Scientist: The target is a maltose/galactoside acetyltransferase domain-containing protein from Bacteroidales: MERKQMINELIIFSMRIKSYLFRHLNKLKFILLGVKLGKKPLIYNKVYLKVGRNSSIIIGDNFVFTSGNAVNPLCRNLYGCIATMPNARIQIGNNVGLSSTCIWAYKSIIIGNHVLIGGDVMLIDSDAHSLNSWDRRNSERDRENRKSEGIVIGNDVLIGTKSIILKGVHIGDRVIVGAGSVVTQDVENDCIVAGNPAKVIRKI

The starting nanobody, numbered sequentially like the target, is: QVQLQESGGGLVQAGGSLRLSCAASGSISKKSPWGWYRQAPGKQREFVAISLGQGSLLAGSVKGRFTISRDNAKNTVYLQMNSLEPEDTAVYYCNVETKKDDYWGQGTQVTVSA

The two are predicted to dock like this:
Amino acid sequence: MERKQMINELIIFSMRIKSYLFRHLNKLKFILLGVKLGKKPLIYNKVYLKVGRNSSIIIGDNFVFTSGNAVNPLCRNLYGCIATMPNARIQIGNNVGLSSTCIWAYKSIIIGNHVLIGGDVMLIDSDAHSLNSWDRRNSERDRENRKSEGIVIGNDVLIGTKSIILKGVHIGDRVIVGAGSVVTQDVENDCIVAGNPAKVIRKI
Amino acid sequence: QVQLQESGGGLVQAGGSLRLSCAASGSISKKSPWGWYRQAPGKQREFVAISLGQGSLLAGSVKGRFTISRDNAKNTVYLQMNSLEPEDTAVYYCNVETKKDDYWGQGTQVTVSA
Repeated sequence: MERKQMINELIIFSMRIKSYLFRHLNKLKFILLGVKLGKKPLIYNKVYLKVGRNSSIIIGDNFVFTSGNAVNPLCRNLYGCIATMPNARIQIGNNVGLSSTCIWAYKSIIIGNHVLIGGDVMLIDSDAHSLNSWDRRNSERDRENRKSEGIVIGNDVLIGTKSIILKGVHIGDRVIVGAGSVVTQDVENDCIVAGNPAKVIRKI
Repeated sequence: QVQLQESGGGLVQAGGSLRLSCAASGSISKKSPWGWYRQAPGKQREFVAISLGQGSLLAGSVKGRFTISRDNAKNTVYLQMNSLEPEDTAVYYCNVETKKDDYWGQGTQVTVSA
């Protein structure tokens, strides 16, 4: 009769309780680790947070971060991650939505206002290792010779699921990055880009 | 090594306007994020505005009142502050992020009286 509807309602209720608990615990965790949060953050489920020594993470108002398979389907079973290496900066504007996003700043990652980032997107502003194979045999030389260059994402940007934004890339305003893209070069305002490497498909 | 010098601060009544300038001692890449932070007494430094390679980013508290602009030929970034409120009282710091390093100015005091 209505058993399936009652079971569905119980499942929804359980999810709301879990969501309430995580949102408050996440807000506290972010603040305790030194992240500057704006008003009304909603950080769902488990999110990994690593704040490097002498680094800064600043997030504006109305931040939404969905993570894992409980909140939206594109999160799947992946937890979101925000991490800074020592002396790095992450700065996120207002009305930004993330979905199981990995943001790993070696130097600087700046995200504007009204940016939506689909599930399983990676932002990494470093090669993480030297491109020289001899350097990689020595931990100190590898670390010293890796290249890092800041990422900038403008306002009103949409980044499709499973995209990768690489070091030094500046994405302009009102850009759409197609799902599964690898962005290796700057993108001018008002474009749609896609592919690996991502190229302009059309202007908006 | 880049040196930044702010100017244009001062005392102004609520509702007034000020224009801050920040001049750099050397050429700054068009792509370098270059902008303004502020720190009120007893508070942590907060983001105000950044001129990005394309476009700009403004803190929610100043959107619609402040405008950032950049003159690459003069190696200068400007912050036009309109409709000033007492809550805008702070030391305003210029910041530029180059490929190699972060640089900060000495700061300029802005005081907004009721």

How does it sit?

Colleague: Every structure and binding effect here is a model prediction, not an experimental finding. The binder's P33 in CDR1 and L52 in CDR2 rest on target I110, and framework residues Y37 and F47 meet target Q91. CDR3 forms salt bridges through E97 to target R89 and through K99 to target E149.

Scientist: Is it true that the Q54E mutant binds more poorly than this parent?

Colleague: No, it is predicted to bind far more strongly and becomes the parent. Q54 lay against target N189. In a shifted pose, E54 makes a salt bridge with target R174 and a backbone hydrogen bond to target D173. Those gains plausibly outweigh repulsion from D173.

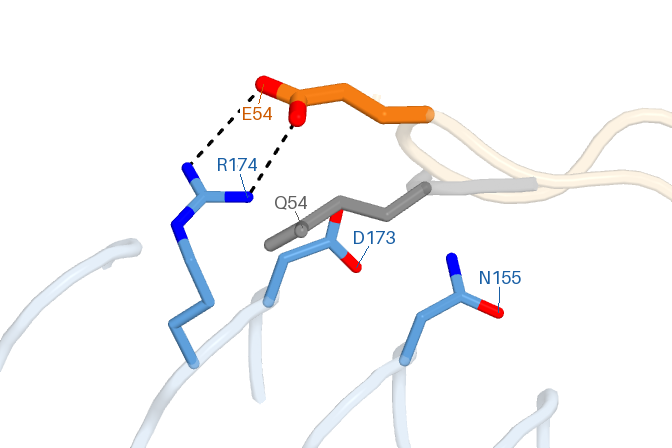
Q54E near target N155, D173 and R174, with the old side chain gray, the new orange and target residues blue. In every panel, a dashed line is a polar contact in that particular model; some don't hold up in repeat predictions, and the text doesn't count them.

Scientist: Does N95L/T98L still hold on as well?

Colleague: No, its predicted hold is much weaker. In CDR3, position 95 only grazes target R89 either way, and L98 adds a backbone hydrogen bond to target K107. But binder Y37 loses its hydrogen bond to R89, so the leucines may unsettle their surroundings.

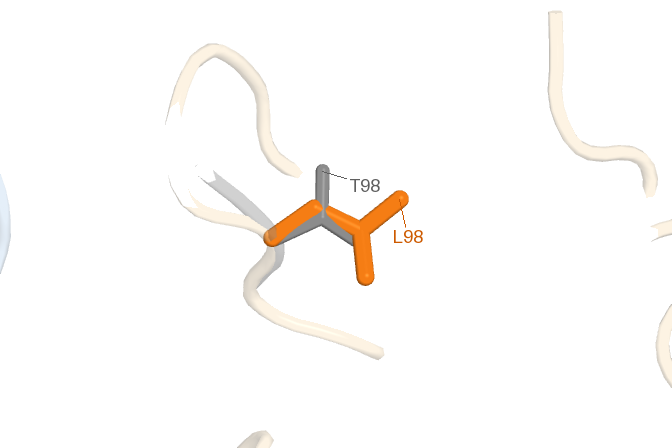
T98L, with no target residue close enough to draw.

Scientist: Weaker or stronger with W34M?

Colleague: Much weaker, by prediction. Neither residue at this CDR1 position touches the target steadily, so any effect is probably indirect. Binder L52 loses its backbone hydrogen bond to target N155.

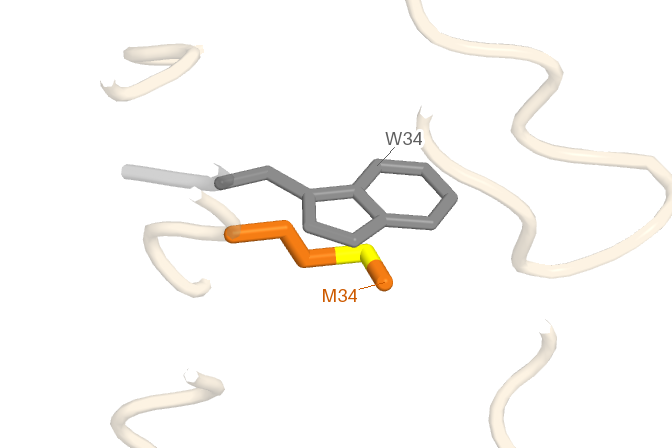
W34M, with no target residue close enough to draw.

Scientist: Am I right that E54S binds more poorly than the parent?

Colleague: Yes, far more poorly in the model. Serine only brushes target G172, D173 and N189, giving up the salt bridge to target R174. That suggests glutamate's charge and reach matter.

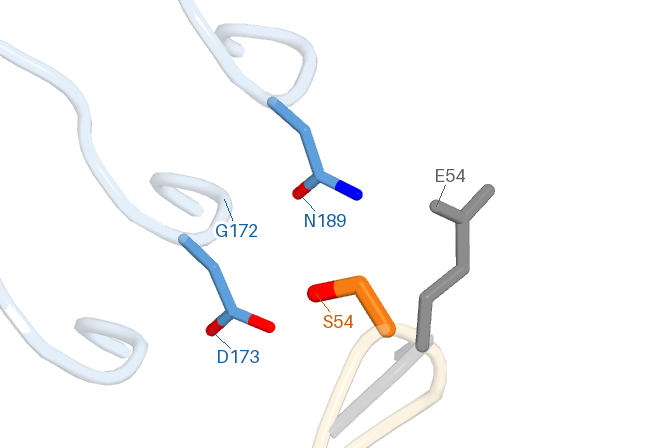
E54S near target G172, D173 and N189.

Scientist: Does S56D keep the parent's grip?

Colleague: No, the computed grip is much weaker. S56 in CDR2 has a backbone hydrogen bond to target N113, which aspartate hardly reaches. The change may disturb the loop's shape.

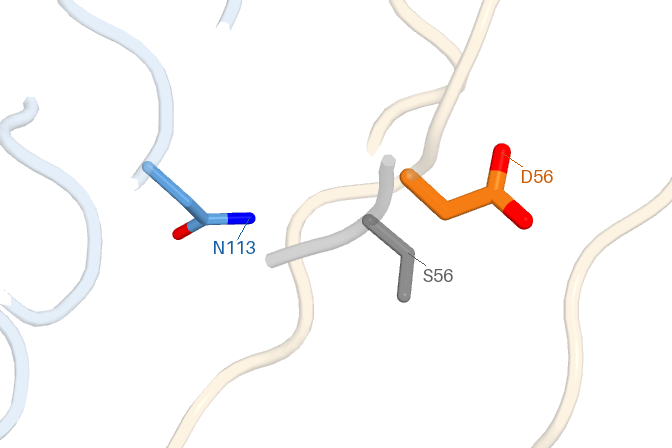
S56D beside target N113.

Scientist: Weaker or stronger with P33H?

Colleague: Predicted to be much weaker, with no reliable pose. Proline nestles against target I110 and V152, a hydrophobic patch that probably suits a larger, polar ring poorly.

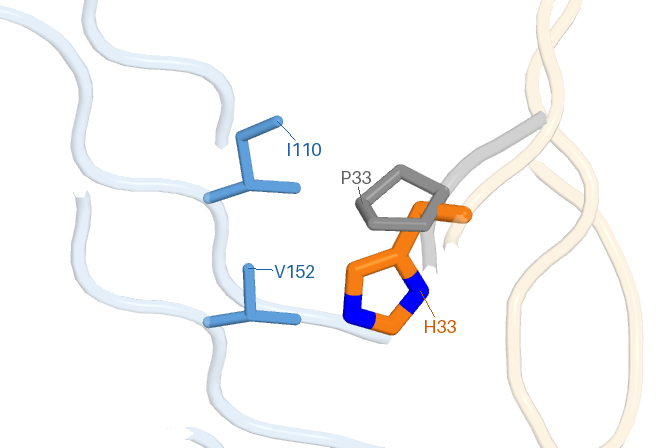
P33H overlaid on the parent's pose, near target I110 and V152.

Scientist: Is it true that I50D/G53L binds more poorly?

Colleague: Yes, predicted binding falls sharply, and placement is uncertain. In CDR2, I50 leans on target Q91, while G53 skirts target N155 and D173. Burying a charge or crowding the loop could each be responsible.

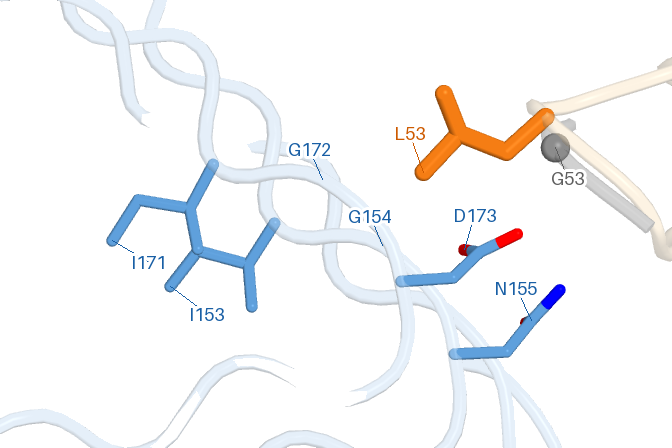
G53L near target G154, N155 and D173.

Scientist: Does I50L/L52G/D102Q hold on as well?

Colleague: No, the model gives far weaker binding and no dependable pose. Glutamine cannot keep the salt bridge from CDR3's D102 to target R89, and glycine strips the side chain from the residue bonded to target N155. Neither effect is separable from reshaping I50.

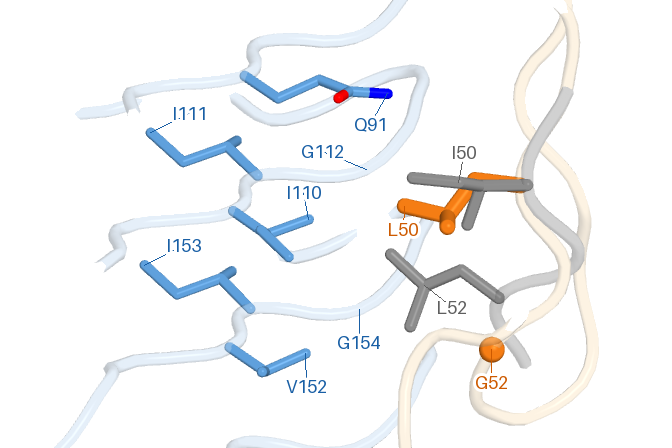
I50L/L52G near target Q91, I110 and V152.

Scientist: And P33S/S56G/D102K, weaker or stronger?

Colleague: Weaker, as predicted binding goes. S33 loses proline's packing on target I110 and V152, and G56 loses the bond to target N113. K102 trades the salt bridge with target R89 for a hydrogen bond to target N87's backbone. Any of these could contribute.

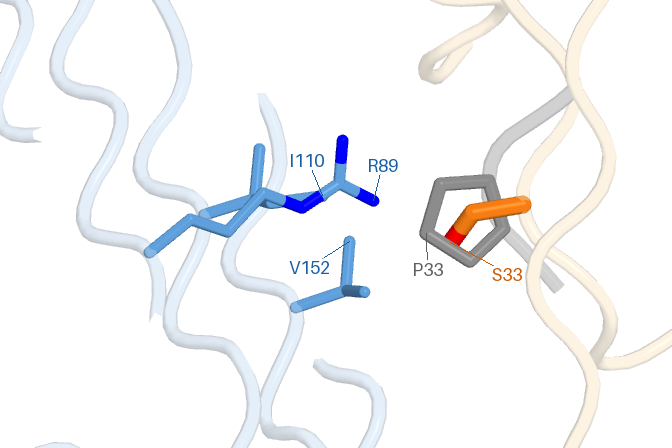
P33S near target R89, I110 and V152.

Scientist: Would G53F bind more poorly than the parent?

Colleague: Yes, much more poorly in the prediction. The ring finds only a glancing contact with target N189, and binder K31 loses its salt bridge to target E188. Bulk where glycine sat may displace the binder.

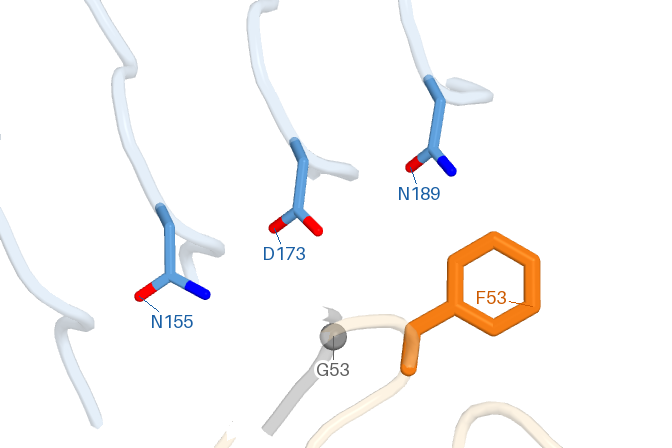
G53F near target N155, D173 and N189.

Scientist: Does K30S/L52V still hold as well?

Colleague: Yes, it is predicted to hold better and becomes the parent. Position 30 in CDR1 has no steady contact either way. V52 keeps the backbone bond to target N155, and binder E54 now rests against target D173. Valine may fit more snugly, but neither change is isolated.

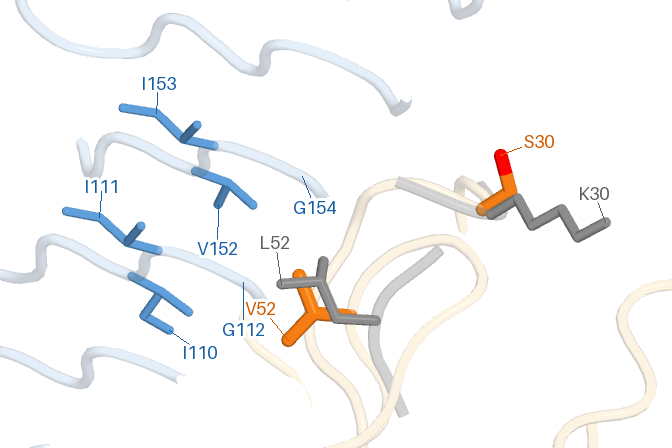
K30S/L52V near target I110, G112 and V152.

Scientist: Weaker or stronger with S32D/W34M/E97A?

Colleague: Stronger in the model, so this is the new parent. Position 32 still just brushes target H170, and 34 stays out of contact. A97 gives up glutamate's salt bridge to target R89 and hydrogen bond to target S108, yet binder I50 and V52 now settle onto target I110. That packing may repay the loss. W34M fared badly alone, so its effect seems to depend on context.

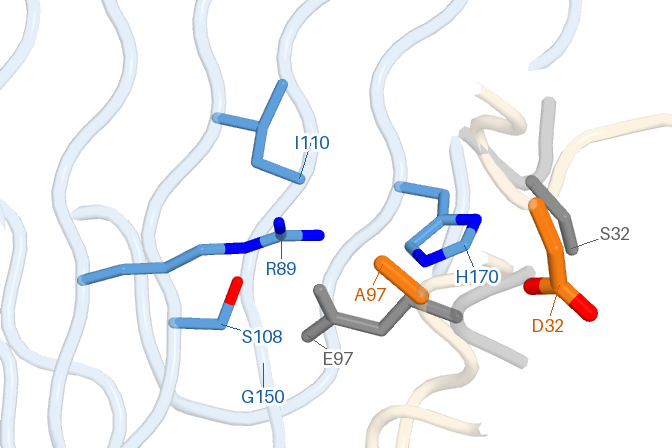
S32D/E97A near target R89, S108, I110 and H170.

Scientist: Is it true that K31R/L57I/A97I binds more poorly?

Colleague: No, predicted binding is comparable, and the parent stays. R31 bridges to target D186 instead of E188, and I57 keeps target G93 but leaves Q91. I97 packs against target R89 and I110, while binder P33 and I50 lose I110. Gains and losses appear to cancel.

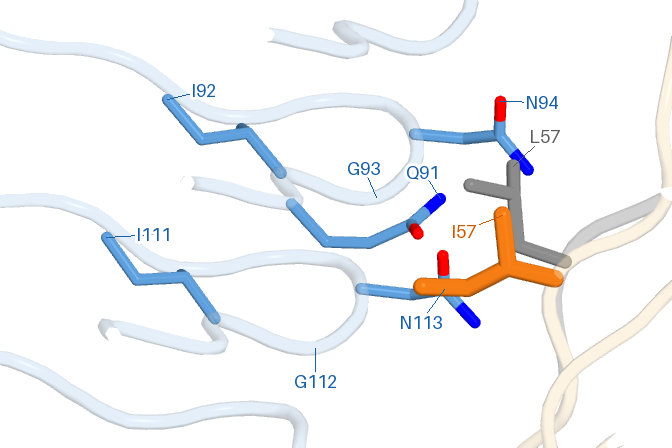
L57I near target Q91 and G93.

Scientist: Does P33E/D102E hold on as well?

Colleague: No, it is expected to bind far less well, without a trustworthy pose. Position 102 stays acidic, but E33 would bring a charge to target I110 and V152, making it the likelier cause.

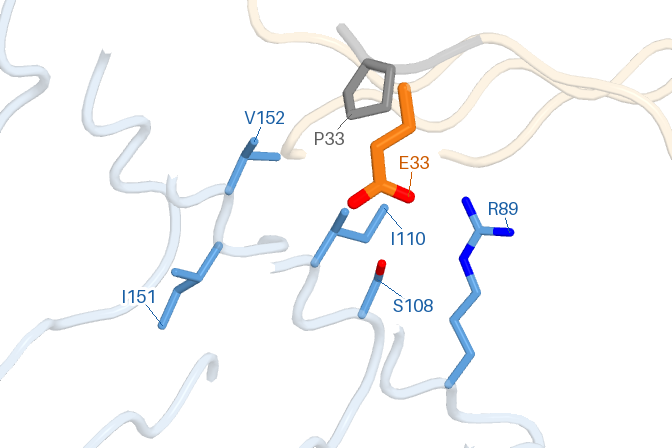
P33E overlaid on the parent's pose, near target R89, I110 and V152.

Scientist: Weaker or stronger with K31G/P33R/A97I?

Colleague: Far weaker by prediction, and the pose is unresolved. Glycine cannot bridge to target E188, and arginine replaces the proline on target I110 and V152. I97 appeared in a comparable mutant, so I suspect the CDR1 changes more.

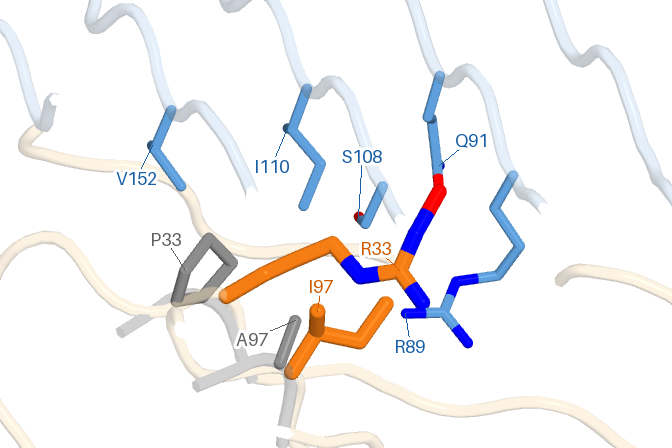
P33R/A97I near target R89, I110 and V152.

Scientist: Does D102E alone bind more poorly?

Colleague: No, computed binding is about the same, so the parent remains. Either acid bridges to target R89. This points to P33E as the trouble in the earlier pair.

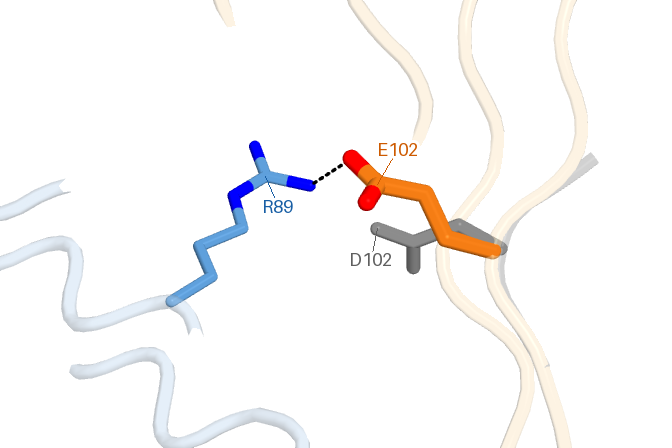
D102E beside target R89.

Scientist: Does G55I/S56R keep its hold?

Colleague: No, the predicted hold is far weaker. Unlike glycine, I55 packs against target I110, G112 and G154. However, R56 loses the backbone bond to target N113, and binder V52 loses its own to target N155. The added bulk may distort CDR2.

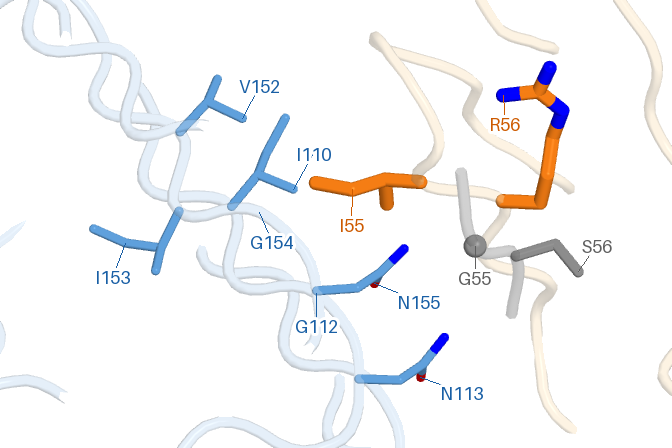
G55I/S56R near target I110, G112, N113 and N155.

Scientist: Weaker or stronger with I50P/G53D/G55D?

Colleague: Much weaker in the model, with no settled pose. The mutant replaces the isoleucine resting on target Q91 and I110, and puts acids near target N155, with D53 also near target D173. Backbone strain and repulsion are both plausible.

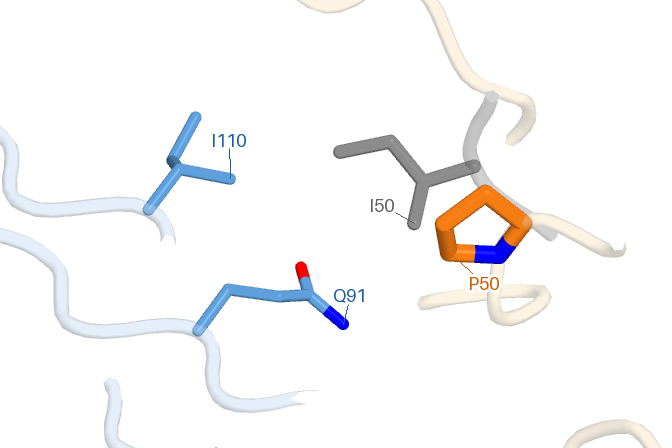
I50P overlaid on the parent's pose, near target Q91 and I110.

Scientist: Which design comes out best?

Colleague: K30S/S32D/W34M/L52V/Q54E/E97A, which has a confidently modelled interface and is predicted to bind far better than the start. Its sequence is: QVQLQESGGGLVQAGGSLRLSCAASGSISSKDPMGWYRQAPGKQREFVAISVGEGSLLAGSVKGRFTISRDNAKNTVYLQMNSLEPEDTAVYYCNVATKKDDYWGQGTQVTVSA

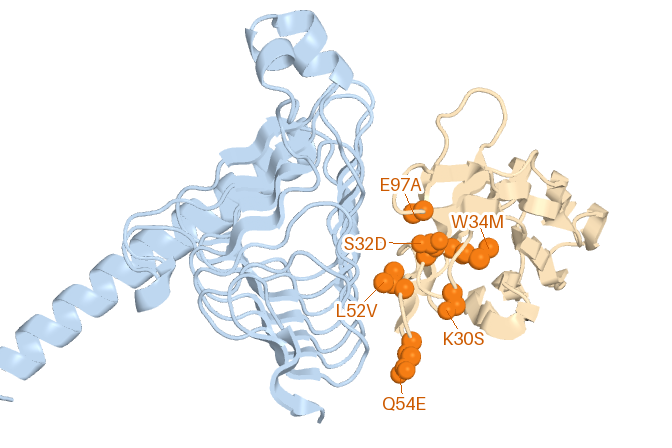
The final complex, with the target pale blue, the binder pale orange and changed side chains as orange spheres.

Scientist: So what does this target want from a binder?

Colleague: The predictions favor compact nonpolar side chains at the center: binder P33, I50 and V52 cover target I110 and its neighbors, while F47 and L57 rest on target Q91. Around them, the model favors matched charges: binder E54 with target R174, either acid at binder 102 with target R89, and a basic residue at binder 31 with target E188 or D186. In CDR3, K99 also pairs with target D186, and D101 with target K107.

The predictions also favor keeping binder G53, G55 and S56, probably to preserve CDR2's backbone bonds to target N113, N155 and D173. They disfavor polar or charged replacements for P33, bulk at those glycines, and losing the acid at 54. An added contact appears to be of little use if it displaces the existing ones.